Student: The target is an HMA domain-containing protein from Poaceae, possibly just one domain of it: MSDKFYRMTVRMSIDCNGCYKRIRRVLLQMQEDLDSHLIDRKQQRVSVCGAFVPQDVAIKLRNKANRRVEILEIKEIDAGDGHRP

The starting binder is: DEEVIELIMILLRFLSSRQLRNFYQVVEDIIEDDDDDEEDDEEYVEDLLIVLSRPFKHARRIIRPALRRFVRALKRNPAARRYVRAAMARLRRQ

Backbone model:
């Protein structure tokens, strides 16, 4: 697990209900790695948040969903109060 | 159906915030699904069971039939949808 909290957005083909359900299933199976996820079918994007290594999550998602994953954005999220009591 | 909804709500009290969030996302997918296909019910049941798998892995055989009834109730009963949404919102605020 990473010491840092990230939001990563990837593009994935989500052009049918079966594709959507497979991606949902995969993201739930990855619940140990992810704090949250969002599937945007209209824009064919998946966003994930959590304390993970982005490359590891992208590779895992590609392998489990058996489809191309294109990383669009990786943003490190500051805790806001993680350095102050 | 009220009985099964209450049973599921009791189980949700044992979930972490992350697990509860994942459960709720599947519930919203069920509610927003325009397709009343019984094959989809089993897929939702499996997804909900994945969320519940860590705290209740030894009770899957017992929980699965309850989840089937839960999914069916959400698809068929607007009052159940409203109740579950309200109940889960309260759980997530703690």
């Amino acid at each position: 697990m990473s010491d840092k909290f990230y939001r990563m957005t990837v593009r994935m083909s989500i052009d049918c209900n079966g594709c959507y359900k497979r991606i949902r299933r995969v993201l739930l199976q990855m619940q140990e790695d992810l704090d949250s996820h969002l599937i945007d079918r209209k824009q064919q994007r998946v966003s994930v948040c959590g304390a993970f290594v982005p490359q590891d999550v992208a590779i895992k998602l590609r392998n489990k969903a058996n489809r191309r994953v294109e990383i669009l954005e990786i943003k490190e999220i500051d805790a806001g109060d993680g350095h102050r009591p | 159906d009220e009985e099964v909804i209450e049973l599921i709500m009791i189980l949700l009290r044992f979930l972490s915030s992350r697990q509860l969030r994942n459960f709720y996302q599947v519930v919203e997918d069920i509610i927003e699904d325009d397709d009343d296909d019984e094959e989809d019910d089993e897929e939702y049941v499996e997804d909900l069971l994945i969320v519940l798998s860590r705290p209740f892995k030894h009770a899957r055989r017992i929980i699965r039939p309850a989840l089937r009834r839960f999914v069916r109730a959400l698809k068929r009963n607007p009052a159940a949808r409203r109740y579950v949404r309200a109940a889960m919102a309260r759980l997530r605020r703690q």

All structures and binding effects discussed here are predictions, not measurements.

What happens in the first trial, with R18I and Q25M?

Tutor: The binder's R18 hydrogen-bonds to the backbone of target L34 and rests against target D35, while its Q25 hydrogen-bonds to both backbone and side chain of target H37. The pair comes out behind in the prediction, so the start remains the working design. I18 and M25 still touch target D35 and H37, but without hydrogen bonds. Binder R21 also loses its bond to the target D35 backbone, though binder D33 gains a salt bridge with target K21. Losing polar anchors probably hurts, but neither replacement can be singled out.

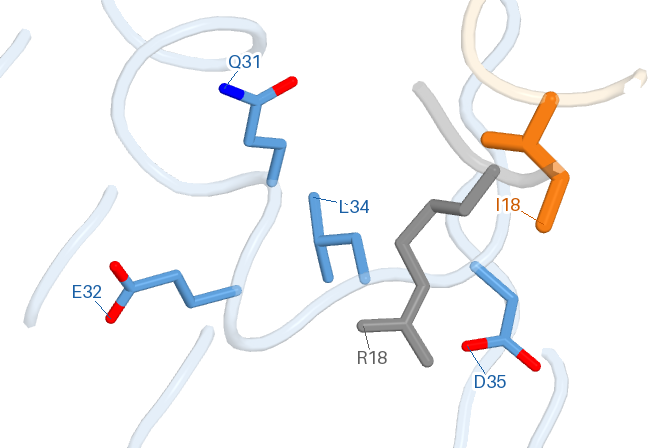
R18I is shown near target Q31, E32, L34 and D35, with the old side chain gray, the new one orange and target residues blue. Only one of the repeated predictions is pictured each time, with dashes for its possible hydrogen bonds; only those that persist from model to model count as bonds in the text.

Student: What about R60K?

Tutor: R60, in the binder's fourth helix, has no lasting contact with the target. The variant scores about level with the working design and is not kept. Lysine makes no lasting contact either, so exchanging these positive side chains seems to matter little.

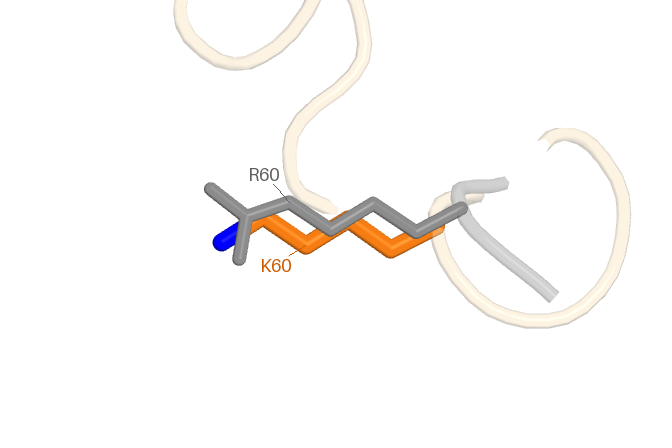
R60K is shown with no target residue close enough to draw.

Student: How does D47W fare?

Tutor: D47, in the binder's third helix, forms salt bridges with target R24 and R25 and lies against R25 and L28. The replacement is predicted to impair binding severely and is dropped. No reliable bound arrangement emerges, so its contacts are unknown. A bulky, neutral ring is presumably a poor substitute for a small acid that pairs with two arginines.

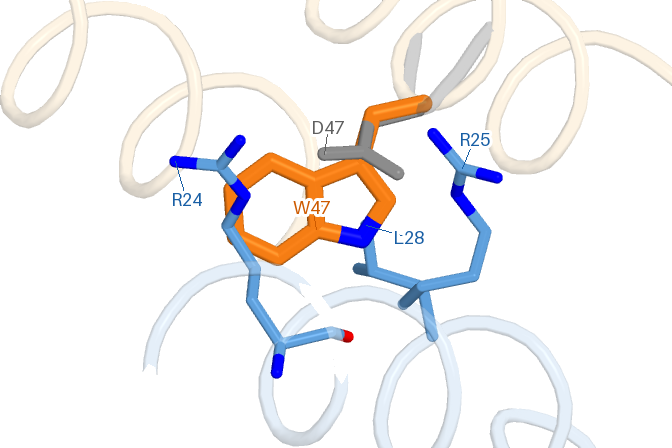
D47W is laid onto the earlier design's pose beside target R24, R25 and L28.

Student: And Q19L together with D35E?

Tutor: Binder Q19 only grazes target Q31, and the binder's own D35 sits in a loop with no steady target partner. This pair is predicted to improve binding, and both replacements enter the working design. L19 now nestles against target Q31, while E35 still has no partner. Leucine's closer packing is a plausible explanation, although the trial does not separate the two changes.

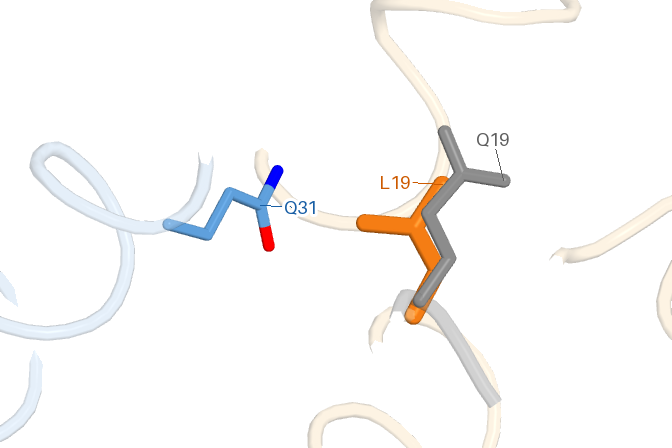
Q19L is shown next to target Q31.

Student: What does R18L do?

Tutor: In the working design, R18 hydrogen-bonds to the backbones of target Q31 and L34 and leans on target D35. The variant scores far below it and is set aside. L18 touches target S36 instead. Binder R21 loses its hydrogen bond and salt bridge to target D35, and binder Q25 loses its bond to the target H37 backbone. New contacts with target K21, R24 and P85 evidently don't compensate. Leucine's side chain cannot donate hydrogen bonds, and losing them may unsettle the neighboring anchors too.

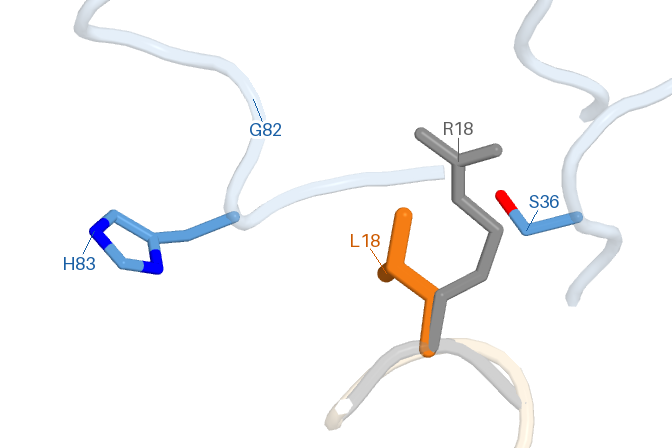
R18L is shown with the old binder laid onto the new pose, near target S36, G82 and H83.

Student: What comes of R18M with Y44R?

Tutor: Binder R18 holds the target backbone as before, and binder Y44 lies against target R24. The combination comes out far behind in the prediction and is discarded. The model cannot place this binder with confidence. Methionine lacks arginine's hydrogen-bond donors, and R44 would bring a positive charge close to target R24, so either could be responsible.

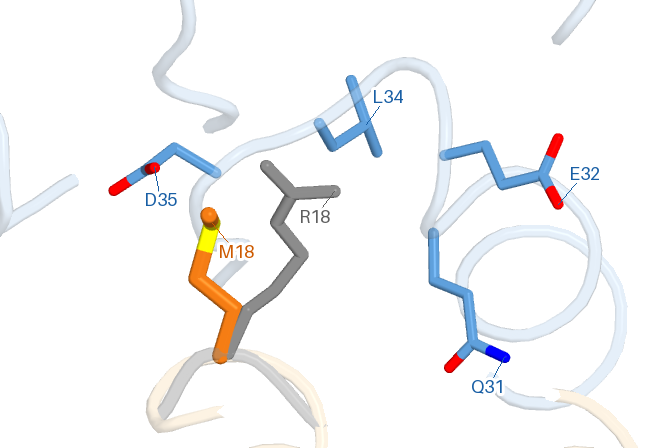
R18M is laid onto the earlier design's pose near target Q31, E32, L34 and D35.

Student: How about E43D?

Tutor: Binder E43 forms a salt bridge with target K21, and its backbone hydrogen-bonds to target R25. The variant is predicted to bind more tightly and becomes the working design. D43 keeps the backbone bond, though the salt bridge is absent from this model. Aspartate offers the same charge on a shorter side chain, but the contacts don't explain the gain.

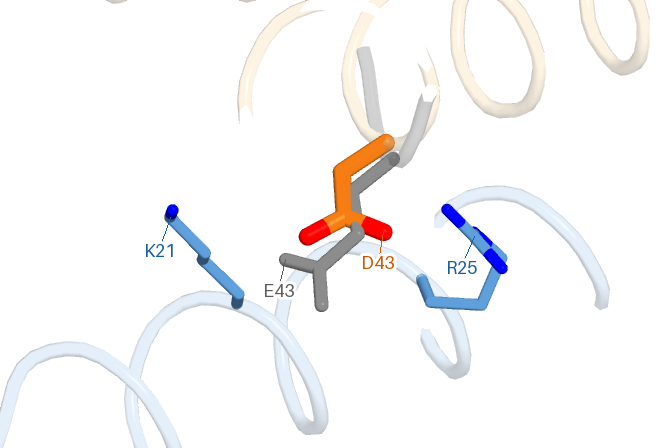
E43D is shown beside target K21 and R25.

Student: What happens with N22A and Y44K?

Tutor: Binder N22 touches target L28 and hydrogen-bonds to target Q31, while binder Y44 rests on target R24. Together the replacements are predicted to impair binding greatly, and neither is kept. There is no trustworthy pose to inspect. Alanine cannot make asparagine's side-chain hydrogen bond, and lysine may be repelled by target R24. Both trials placing a positive charge at position 44 fare badly, but each includes another change, so that reading is tentative.

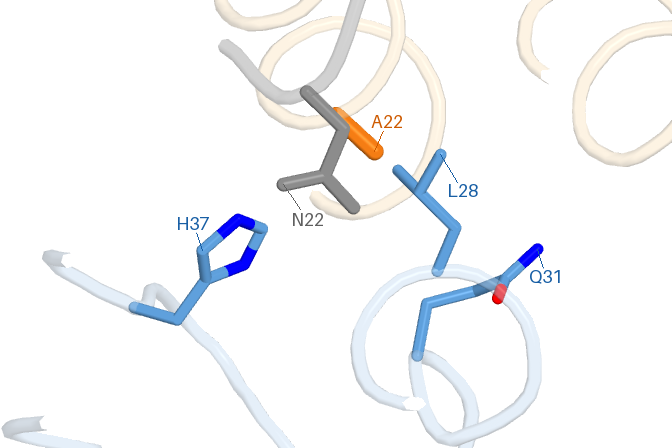
N22A is shown with target L28, Q31 and H37.

Student: And D47Q?

Tutor: Binder D47 still bridges target R24 and R25 and touches L28. With glutamine, the design is predicted to bind far more weakly, so aspartate stays. The complex has no dependable predicted arrangement. Glutamine is polar but neutral and longer, which suggests that polarity alone is not enough beside these arginines.

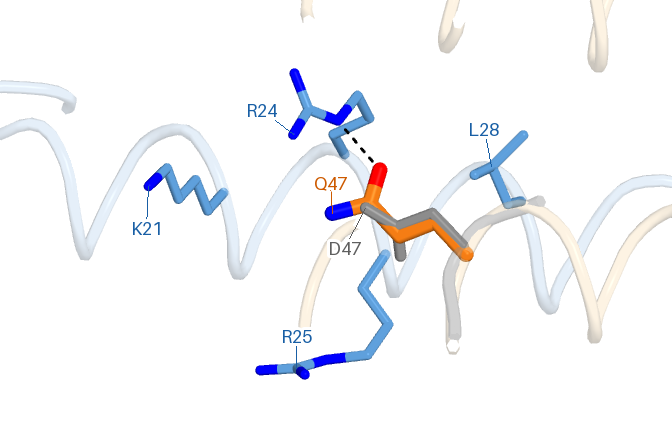
D47Q is shown near target K21, R24, R25 and L28.

Student: What about D47E combined with R54H?

Tutor: D47 has those same contacts, and R54, in a binder loop, forms a salt bridge with target E32. This variant scores far below the working design, which stays as it is. Again the binder cannot be placed reliably. Glutamate preserves the charge, so side-chain length may matter at position 47, but the histidine could also account for the loss.

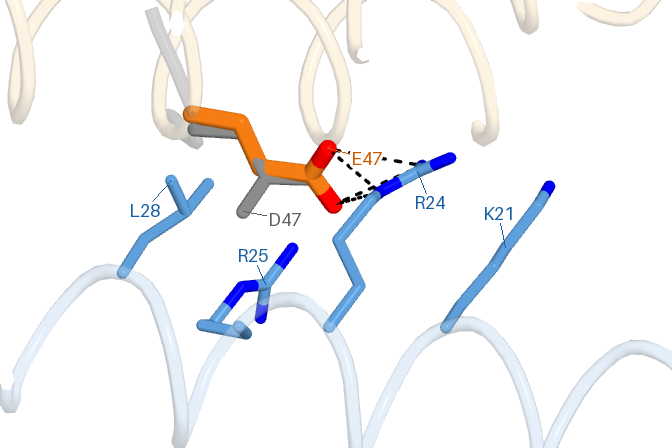
D47E is shown alongside target K21, R24, R25 and L28.

Student: How do R54N and A89E fare?

Tutor: Binder R54 pairs with target E32, whereas A89, in the binder's fifth helix, has no steady target contact. The pair comes out ahead in the prediction, and both are carried forward. N54 hydrogen-bonds to target E32 in place of the salt bridge, and E89 gains no steady contact. A compact amide may suit the loop, or a more negative binder may suit the target's basic helix. Neither replacement can take the credit alone.

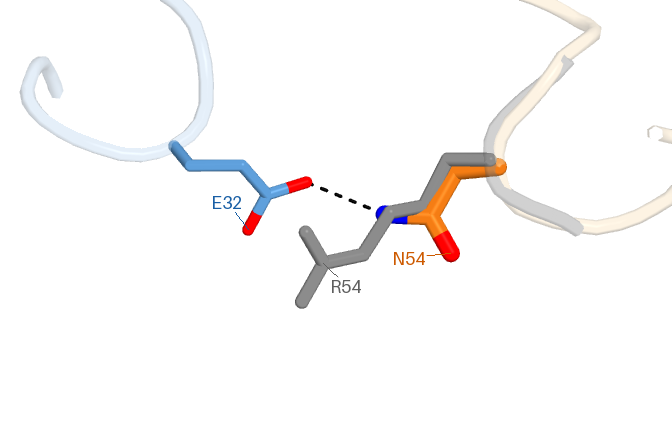
R54N is shown next to target E32.

Student: What does I50W do?

Tutor: Binder I50 sits against target L28 and Q29, and its backbone hydrogen-bonds to target Q31. Tryptophan is predicted to impair binding sharply and is not adopted. W50 keeps those contacts and even adds a hydrogen bond to the target L28 backbone. Elsewhere, binder Q25 loses its bond to the target H37 backbone, and binder D29 gains packing against target R24. Binder D43, which does pair with target K21 in the current working design, switches to target R25. The large ring may nudge the whole interface out of its preferred alignment.

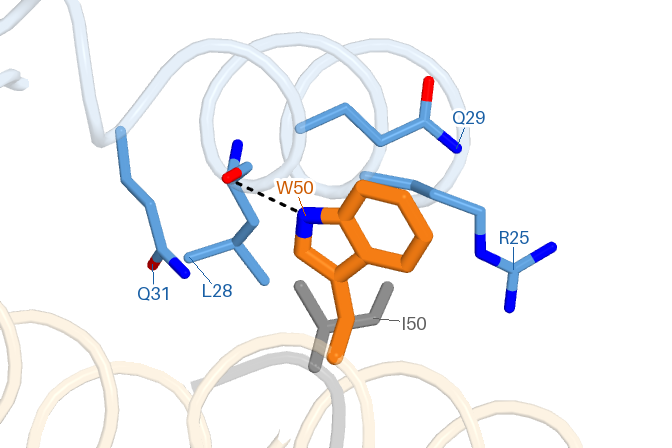
I50W is shown among target R25, L28, Q29 and Q31.

Student: And Q25S?

Tutor: Binder Q25 lies against target H37 and hydrogen-bonds to its backbone. Predicted binding is essentially unchanged, and the working design keeps glutamine. S25 only brushes target H37, so that hydrogen bond appears dispensable. This casts suspicion on R18I in the first trial, although Q25M is not tested alone. It also suggests that losing this bond does not by itself explain the I50W result.

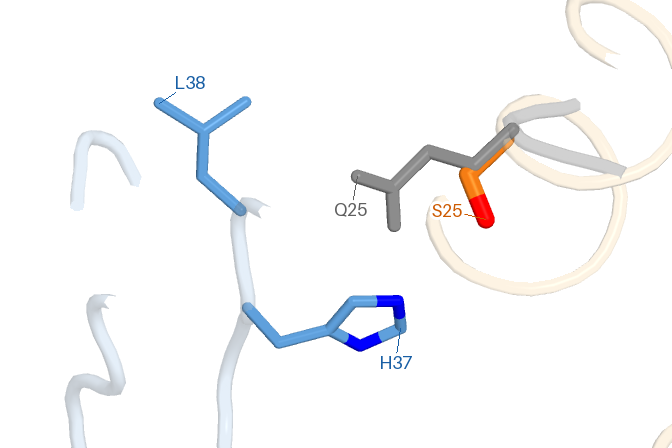
Q25S is shown near target H37 and L38.

Student: What if Q25S comes with D41V?

Tutor: Q25 has the same contacts with target H37, and D41, in the binder's third helix, has no regular target partner. The result is again about even in the prediction, and neither replacement is retained. S25 skims target H37, V41 finds no partner, and binder V26 settles against target L28. The acid at position 41 seems to contribute little, unlike the one at 47.

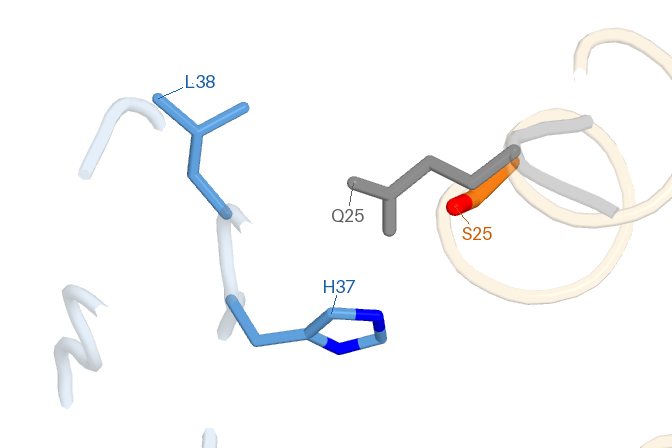
Q25S is shown with target H37 and L38.

Student: How does V26I fare?

Tutor: V26, in the binder's second helix, makes only glancing contact with target R24 and L28. Isoleucine comes out far behind in the prediction, so valine stays. I26 presses against target L28, while binder I50 loses its contact with target Q29. One extra carbon may crowd the space around target L28 and displace a neighbor, though such modest contact changes hardly explain so large a drop.

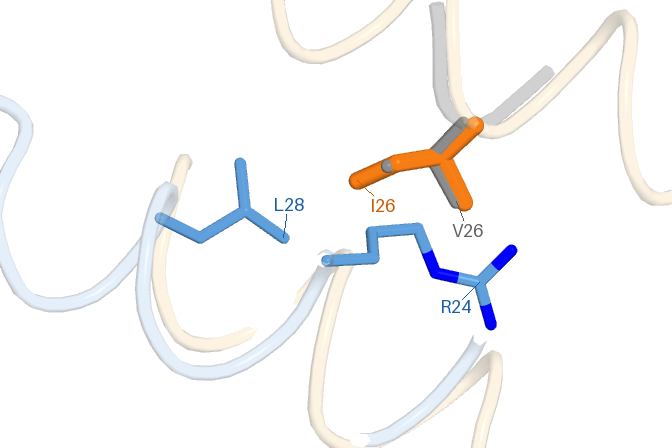
V26I is shown beside target R24 and L28.

Student: What about R18Y with I50Y?

Tutor: Binder R18 bonds to the backbones of target Q31 and L34 and touches target L34 and D35. Binder I50 rests on target L28 and Q29, with its backbone bonded to target Q31. The variant is predicted to bind much more weakly and is dropped. No convincing pose emerges. Tyrosine probably cannot reproduce arginine's hydrogen bonds at 18 and may be too bulky at 50. Both ideas fit the earlier trials, but their shares can't be separated.

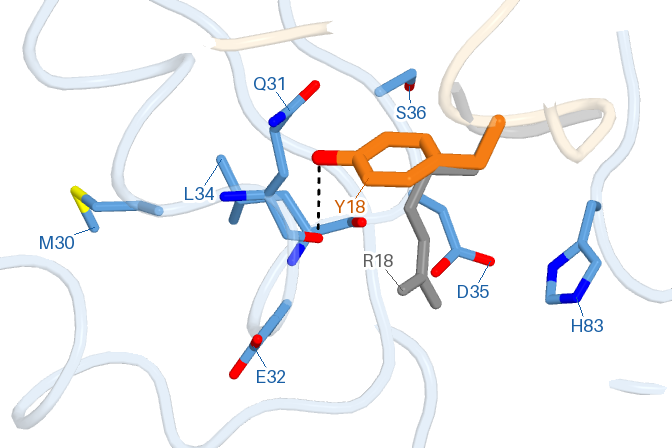
R18Y is shown near target M30, Q31, E32, L34, D35, S36 and H83.

Student: Which design is best overall?

Tutor: The working design carrying Q19L, D35E, E43D, R54N and A89E. It comes out far ahead of the start in the prediction, with a confidently modelled interface. Its sequence is: DEEVIELIMILLRFLSSRLLRNFYQVVEDIIEDDEDDEEDDEDYVEDLLIVLSNPFKHARRIIRPALRRFVRALKRNPAARRYVRAAMERLRRQ

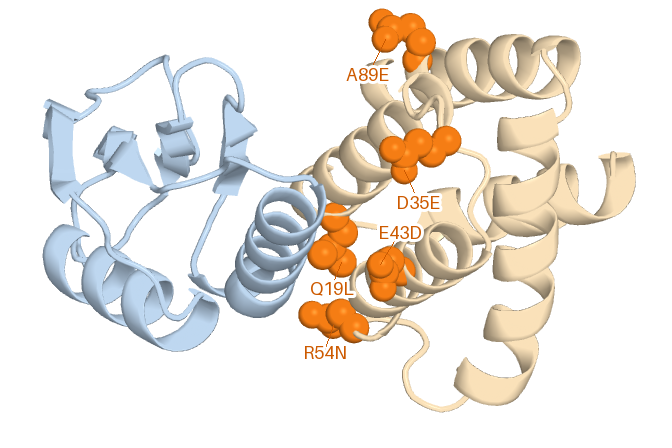
The whole final complex is shown with the target pale blue, the binder pale orange and the side chains that differ from the start as orange spheres.

Student: So what does this target want from a binder?

Tutor: The predictions favor acids facing the target's basic helix. Binder D47 pairs with target R24 and R25, binder D29 with target R24, and binder D40 and D43 with target K21. Aspartate is preferred to glutamate at 43, and every variant that replaces it at 47 falls far behind.

They also favor arginine at binder position 18, donating hydrogen bonds to the backbone of target Q31 and L34, with binder R21 holding target D35 nearby. Around target L28 and Q31, they favor modestly sized side chains, namely the binder's V26 and I50, and probably its L19 and N22. Binder Y44 against target R24 and binder N54 at target E32 also seem suitable, though that evidence comes from paired replacements. Binder positions 25, 41 and 60 tolerate some change.

The predictions argue against hydrophobic replacements at 18, neutral ones at 47, extra bulk at 26 or 50 and, less certainly, positive charge at 44.